The target is the sulfur carrier subunit of molybdopterin synthase from Bacillaceae, a small protein involved in making the molybdenum cofactor.

Target sequence: MITLLFFAYLKEAIGKERLQLDASSMTVKELKQQLVSDYGFDLQHVMVAVNEEYATDDRVLQAGDIVAFIPPVSGG

The binder is an antibody Fv, numbered sequentially along each chain.

Starting design: VH: DVQLQESGPSLVKPSQTLSLTCSVTGDSVTSGLWSWIRKFPGNRLEYMGFVKYDGSTNYNPSLKSRISITRDTSKNQYYLDLNSVTTEDTATYYCANLAKAYWGQGTLVTVSA VL: DIVLTQSPATLSVTPGNSVSLSCRASQSVDTNLHWYQQKSHESPRLLIKYVKTLESGIPSRFSGSGSGTDFTLSINSVETEDFGMYFCQQRPGGSITFGGGTKLEIK

Predicted complex (target, then binder):
Amino acid sequence: MITLLFFAYLKEAIGKERLQLDASSMTVKELKQQLVSDYGFDLQHVMVAVNEEYATDDRVLQAGDIVAFIPPVSGG
Amino acid sequence: DVQLQESGPSLVKPSQTLSLTCSVTGDSVTSGLWSWIRKFPGNRLEYMGFVKYDGSTNYNPSLKSRISITRDTSKNQYYLDLNSVTTEDTATYYCANLAKAYWGQGTLVTVSA
Amino acid sequence: DIVLTQSPATLSVTPGNSVSLSCRASQSVDTNLHWYQQKSHESPRLLIKYVKTLESGIPSRFSGSGSGTDFTLSINSVETEDFGMYFCQQRPGGSITFGGGTKLEIK
């Protein structure tokens, strides 16, 4: 099981700030694709952190990982 | 518990607009994707379209000239309008949130003179 | 548009035997392939999401496999409650399509 944390407009769009998901052995890229498919998010510019460290799309997720989705701050 | 309930006419005349309402309880239409699916006689399922959490829409290209899906967040409802119907639009219409696996019970709409 | 072709159209089976249902996509859908069951007078019921992940409450006799264009739903030891229609669906963030269905019936 992994924990997803959502911030800013993502939290509002999903209606929750966290989800539990069985996504171990999945890459960050695959997880993003499922979230786009399920919720219609645009994640192209969203930063992903795994266990408080920024992660690339190739990062393989493990049980107990905490994955945070951090949208960009808009300057205007 | 989350419930989706379709409502609207069961009989529509050809060339009229078919209008249906999906009432959602237990979740918010501002969260996720809210779809309309129909099942024709003979058990063929067809995706019609959805409205997103931000109000934007996606439509089946085969219906794009005739379909409109809207929502009213204050009533927690979303709607289907299908213009210029023919007898080939006779089907059971479902509202659904596919990702969350919520489905309404379906409502049969017959298009007949 | 992505076309999903299901085979066979009808599958007759004696309860207790195992079956496999096929879904073939006209182009790759990666792992964005889902399976539904629909019994008479009921709404569709999600069985399996993303090829192989069982939806909560679905018996473990159901399993899914495949990737890309070829997908299989397997039912190990069919029970009488399993008879009905089975549909595959793809939904990669846009155009959503269903297969034509397989009717599972008692032999």

The site on the target comprises helical residues E12 to I14, Q33, Q34 and V36 to Y39, with loop residues G15 and G40 to D42. All structures and outcomes here are model predictions, untested by experiment.

## Step 1: Light-chain 91 and 92

The edits are R91W and P92M in CDR-L3. Light-chain R91 forms a salt bridge with target D38 and a backbone hydrogen bond to target S37, while P92 has no steady contact. Predicted binding is much weaker, and no reliable pose emerges. Losing the positive charge beside D38 is a plausible cause, though the edits cannot be separated.

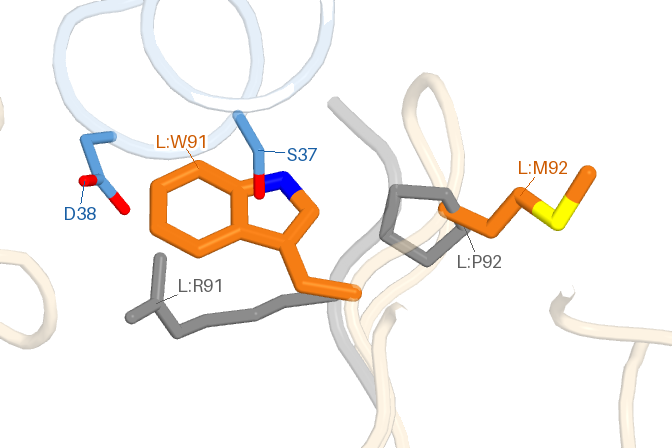
Light-chain R91W and P92M are overlaid on the earlier pose near target S37 and D38, with old side chains gray, new ones orange and target residues blue. Each close-up shows one of several predicted models, with close polar atoms joined by dashes; the text follows the consensus of the predictions, so the two can differ.

## Step 2: Heavy-chain 99 and light-chain 91

Heavy-chain A99F replaces a small CDR-H3 residue lying against target D38, and light-chain R91M replaces that aspartate's salt-bridge partner. The calculation strongly disfavors the pair and cannot place it confidently. Phenylalanine may crowd D38, while methionine cannot balance its charge.

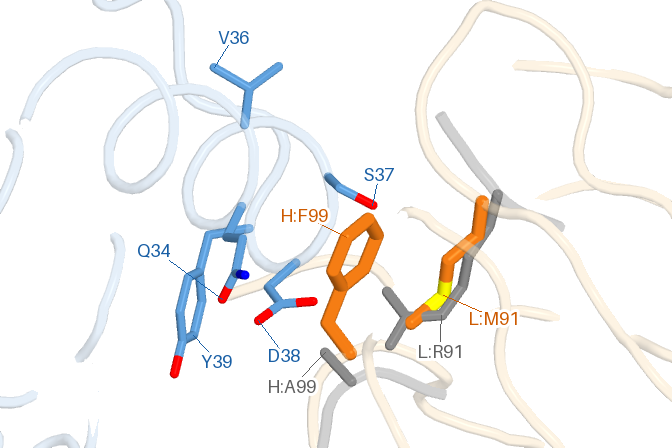
Heavy-chain A99F and light-chain R91M are overlaid on the earlier pose near target S37, D38 and Y39.

## Step 3: Heavy-chain 31 and light-chain 91

Heavy-chain S31G, in CDR-H1, removes a hydroxyl that hydrogen-bonds to the backbone of target I14. Light-chain R91G removes the arginine paired with target D38. The variant ranks lower, with an uncertain pose. Glycine can replace neither side-chain interaction, so both losses may contribute.

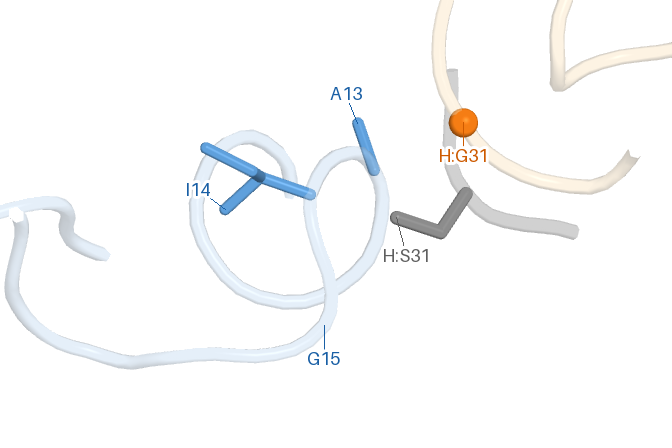
Heavy-chain S31G is shown with target A13, I14 and G15.

## Step 4: Heavy-chain 53 and 99

Heavy-chain Y53D changes a CDR-H2 ring resting on target A13 and F41, and A99M lengthens the residue touching target D38. Together they are predicted to impair binding severely. No dependable pose results, but aspartate probably suits the nonpolar patch poorly, and methionine may be too large.

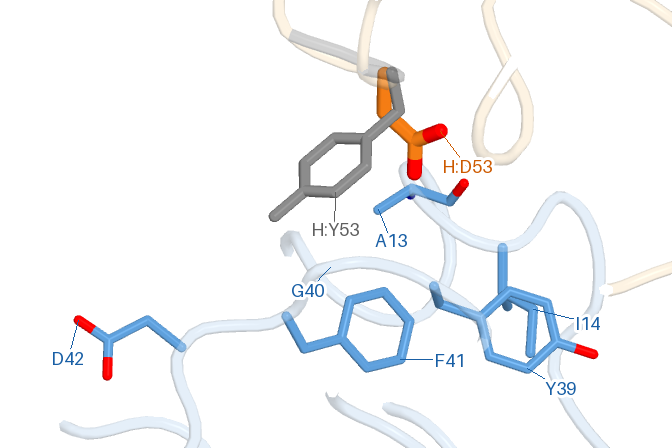
Heavy-chain Y53D is overlaid on the earlier pose near target A13, G40 and F41.

## Step 5: Heavy-chain 31 and 33

The edits are heavy-chain S31R and L33I. The serine hydrogen-bonds to the target's I14 backbone, and the leucine contacts target D38, Y39 and G40. The pair is predicted to improve binding and becomes the best design so far. Heavy-chain R31 lies along target I14 and G15, while I33 keeps the Y39 and G40 contacts. Arginine's long side chain may cover enough surface to outweigh the lost hydrogen bond, though either edit could supply the gain.

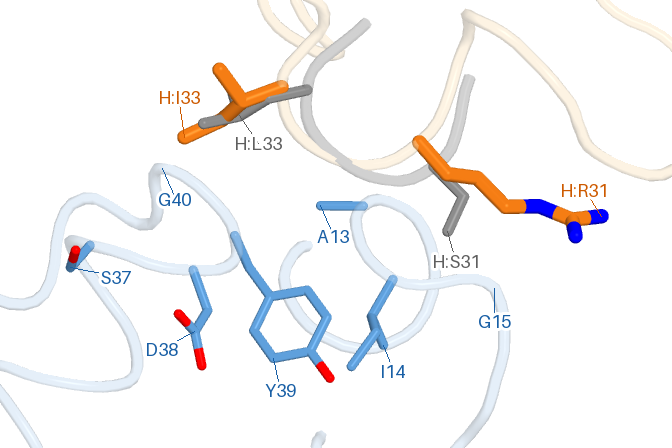
Heavy-chain S31R and L33I are shown with target I14, G15, Y39 and G40.

## Step 6: Light-chain 50

Light-chain Y50H alters a CDR-L2 tyrosine that sits against target Q34 and D38, hydrogen-bonding to D38 and the Q34 backbone. The variant ranks far lower and lacks a trustworthy pose. Histidine is also aromatic and polar, but probably too short to reproduce these interactions.

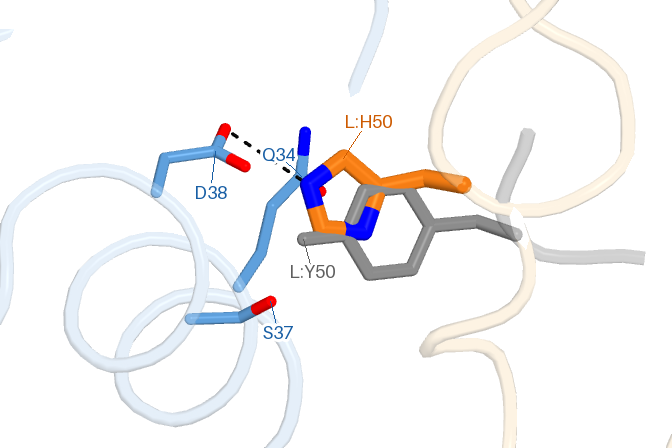
Light-chain Y50H is shown with target Q34, S37 and D38.

## Step 7: Heavy-chain 32

Heavy-chain G32M adds a side chain in CDR-H1, where glycine only grazes target A13 and Y39 in the best design so far. Predicted binding is essentially unchanged, and the edit is not kept. The methionine contacts Y39 and forms a backbone-to-backbone hydrogen bond with A13, as glycine does in the starting design. It appears to fit without adding much.

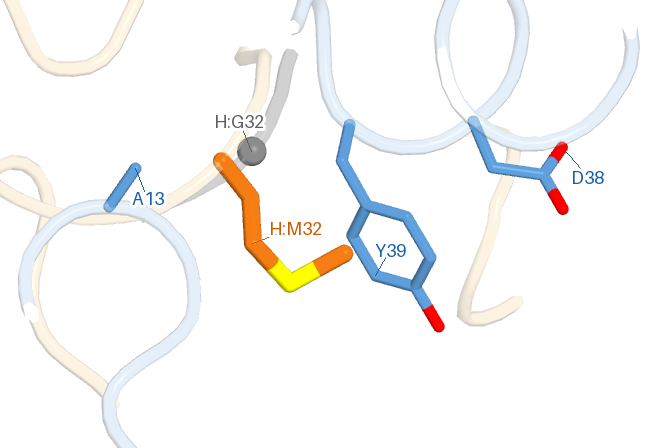
Heavy-chain G32M is shown with target A13, D38 and Y39.

## Step 8: Light-chain 50

Light-chain Y50T swaps the tyrosine that engages target Q34 and D38 for a short, branched residue. It is heavily disfavored by the calculation, and its placement is unresolved. Threonine retains a hydroxyl, so the likely problem is losing the ring that provides surface and reach.

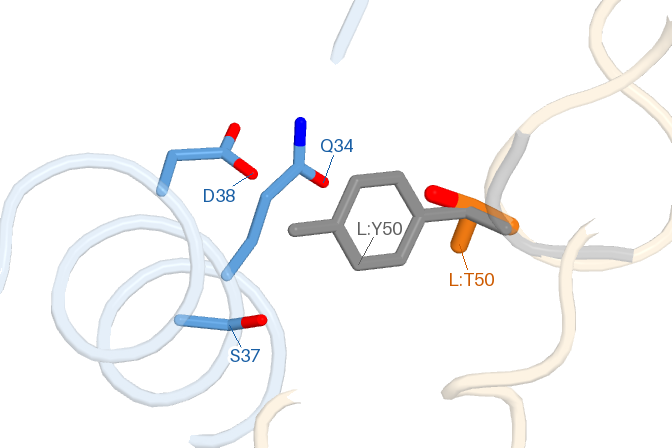
Light-chain Y50T is overlaid on the earlier pose near target Q34, S37 and D38.

## Step 9: Light-chain 30 and 92

Light-chain D30E lengthens a CDR-L1 residue that brushes target Q33, and P92F replaces a proline with no lasting target contact. The pair ranks higher and joins the best design so far. Light-chain E30 still only brushes Q33 and F92 makes no steady contact, although heavy-chain I33 now touches target D38. Contacts at the edited positions do not explain the gain, which might reflect a change in loop shape.

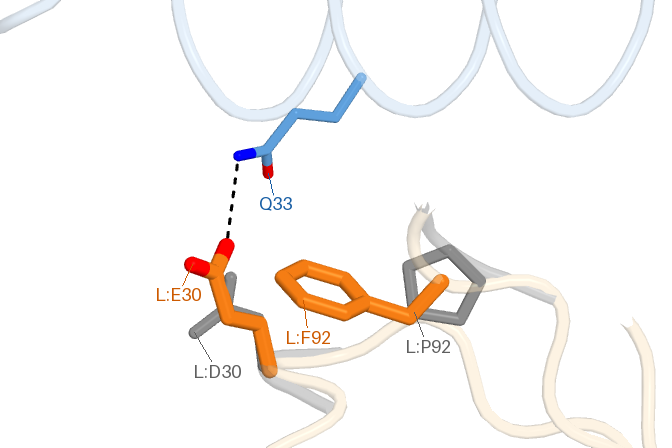
Light-chain D30E and P92F are shown with target Q33.

## Step 10: Heavy-chain 53 and light-chain 50

Heavy-chain Y53M replaces the ring against target A13, G40 and F41. Light-chain Y50H replaces the tyrosine now hydrogen-bonded to target Q34, S37 and D38. Predicted binding is far weaker, without a credible pose. Y50H alone causes a large drop in step 6, so this says little about Y53M.

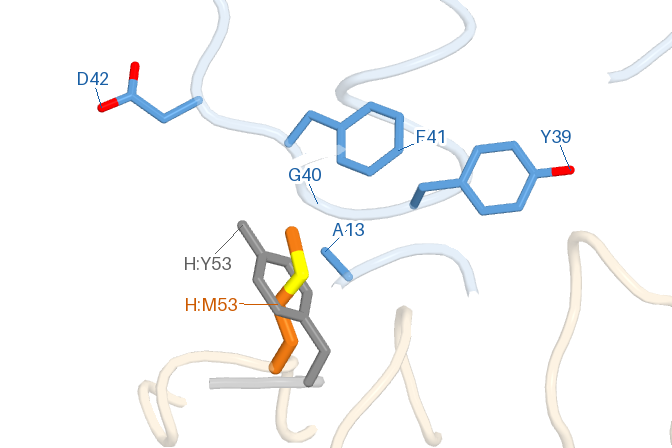
Heavy-chain Y53M is shown with target A13, G40 and F41.

## Step 11: Heavy-chain 99

Heavy-chain A99G removes the methyl group resting on target D38. The calculation favors it, and it is carried forward into the best design so far. The glycine makes only glancing contact with D38, and heavy-chain I33 loses its own contact there. Meanwhile, heavy-chain R31 reaches target A13 and heavy-chain K100 meets target Y39. Extra room or flexibility may let the neighboring residues settle against the target.

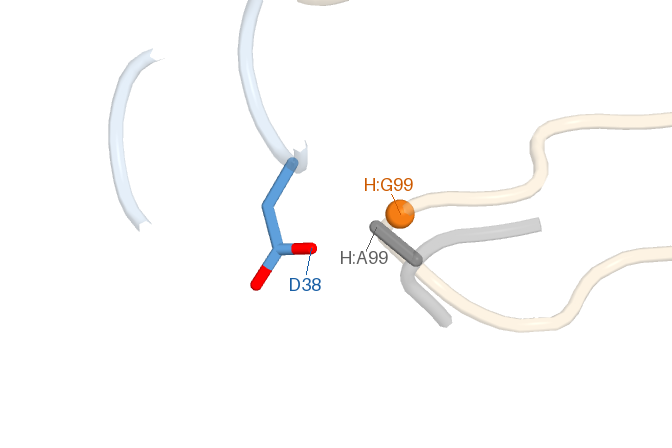
Heavy-chain A99G is shown with target D38.

## Step 12: Heavy-chain 32 and light-chain 50

Heavy-chain G32A changes a residue now hydrogen-bonded, backbone to backbone, with target A13. Light-chain Y50L changes the tyrosine against target Q34 and D38. The combination ranks much lower, and its pose is uncertain. Y50L is the likelier cause, since leucine lacks tyrosine's hydroxyl and heavy-chain position 32 tolerates even methionine.

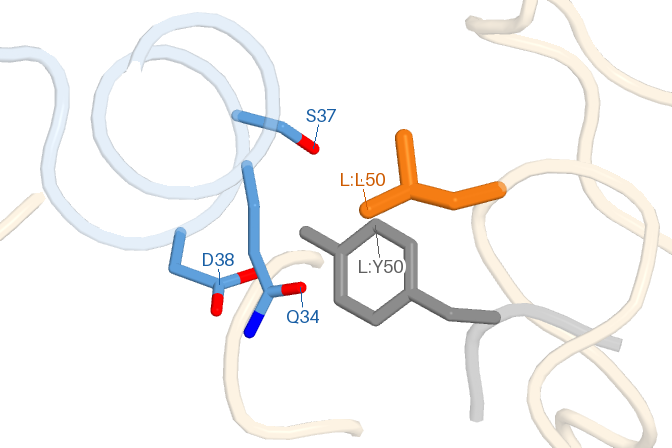
Light-chain Y50L is shown with target Q34, S37 and D38.

## Step 13: Heavy-chain 99 and light-chain 50

Heavy-chain G99R puts a long, positive side chain where glycine skims target D38, while light-chain Y50H again replaces the tyrosine bonded to target Q34 and D38. The pair is predicted to impair binding greatly and yields no reliable pose. Y50H could account for this, so arginine's own effect is unknown.

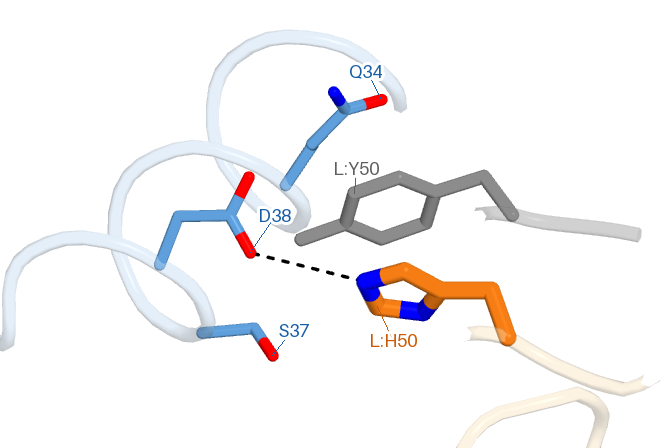
Light-chain Y50H is shown with target Q34, S37 and D38.

## Step 14: Heavy-chain 31

Heavy-chain R31S restores the starting serine in place of an arginine spanning target A13, I14 and G15. Predicted binding is weaker. Serine regains its hydrogen bond to the I14 backbone, and light-chain Y50 gains one to target S37, but these apparently do not replace the lost surface contact. This single edit suggests that arginine contributes to the gain in step 5.

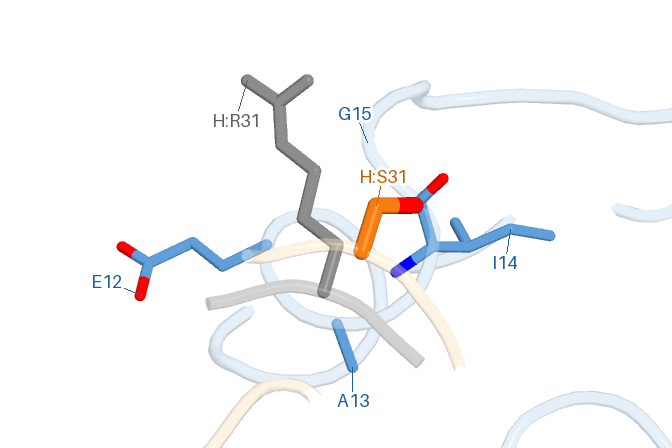
Heavy-chain R31S is shown with target E12, A13, I14 and G15.

## Step 15: Heavy-chain 32 and light-chain 91

Heavy-chain G32S alters the backbone partner of target A13. Light-chain R91I replaces the arginine bonded to target S37 and D38. The calculation strongly disfavors them. Heavy-chain S32 touches target Y39 but loses the A13 bond, light-chain I91 hardly reaches S37, and light-chain N32 loses its hydrogen bond to S37. The missing salt bridge and hydrogen bonds probably explain the drop, though neither edit is isolated.

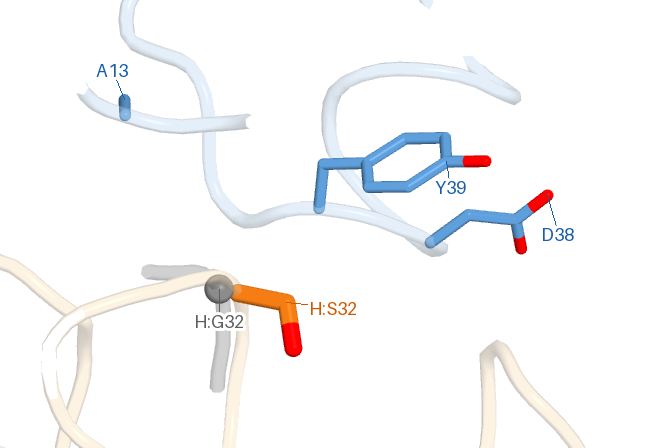
Heavy-chain G32S is shown with target A13, D38 and Y39.

## Step 16: Heavy-chain 32

Heavy-chain G32M returns, this time replacing a glycine already bonded to the backbone of target A13. It ranks about the same and is not adopted. Methionine keeps that bond and contacts target Y39, and light-chain E30 gains a salt bridge with target K29. However, heavy-chain R31 loses target A13, heavy-chain K100 loses Y39, and light-chain N32 loses target S37. The gains and losses seem to cancel.

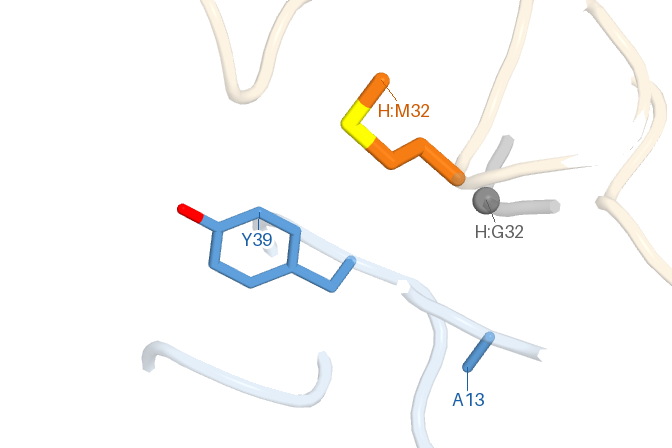
Heavy-chain G32M is shown with target A13 and Y39.

## Step 17: Heavy-chain 31 and light-chain 30

Heavy-chain R31S shortens the residue covering target A13 to G15, and light-chain E30G removes a side chain grazing target Q33. The variant ranks lower. The serine again bonds to the target's I14 backbone, while the glycine has no steady contact. R31S alone gives a similar outcome, so the effect of E30G is unclear.

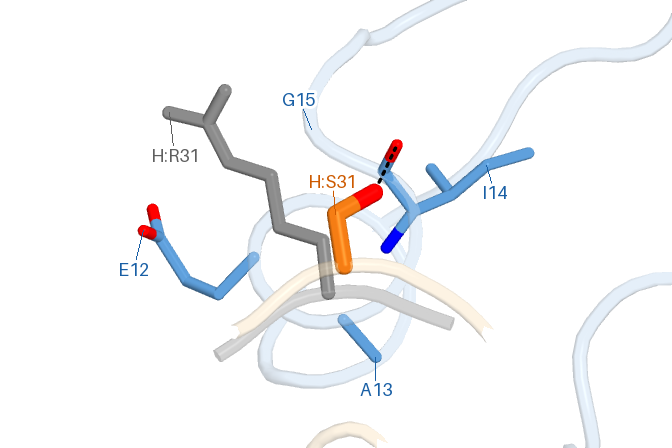
Heavy-chain R31S is shown with target E12, A13, I14 and G15.

## What the target wants

The best design overall comes from step 11 and carries heavy-chain S31R, L33I and A99G with light-chain D30E and P92F. It ranks far above the start, with moderate confidence in its predicted interface.

Final design: VH: DVQLQESGPSLVKPSQTLSLTCSVTGDSVTRGIWSWIRKFPGNRLEYMGFVKYDGSTNYNPSLKSRISITRDTSKNQYYLDLNSVTTEDTATYYCANLGKAYWGQGTLVTVSA VL: DIVLTQSPATLSVTPGNSVSLSCRASQSVETNLHWYQQKSHESPRLLIKYVKTLESGIPSRFSGSGSGTDFTLSINSVETEDFGMYFCQQRFGGSITFGGGTKLEIK

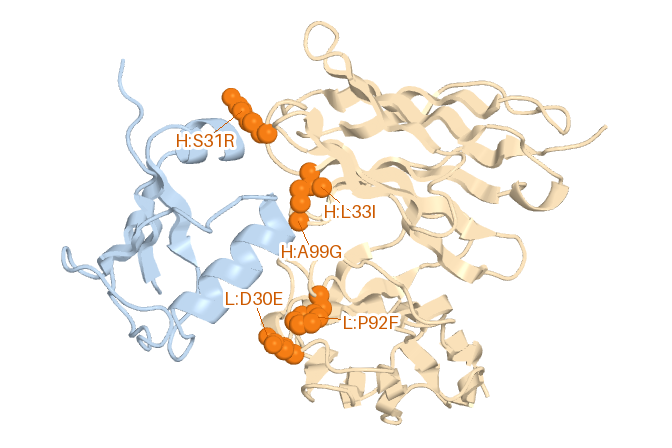
The final complex shows the target in pale blue, the binder in pale orange and side chains that differ from the start as orange spheres.

The predictions favor polar partners around target Q34, S37 and D38: a tyrosine at light-chain 50 for packing and hydrogen bonds, and an arginine at light-chain 91 for the salt bridge, with light-chain N32 also bonding to S37.

Along target A13 to G15, they favor arginine over serine at heavy-chain 31, beside a backbone hydrogen bond from heavy-chain 32, where glycine suffices. Heavy-chain I33, K52, Y53 and K100 cover target A13, Y39 and G40, though none is tested alone. Glycine is preferred to alanine at heavy-chain 99, and light-chain E30 and F92 are supported only as a pair.

The calculations argue most clearly against replacing light-chain Y50. They also disfavor every variant that removes light-chain R91, replaces heavy-chain Y53 or enlarges heavy-chain 99, although each of those changes comes with a second edit.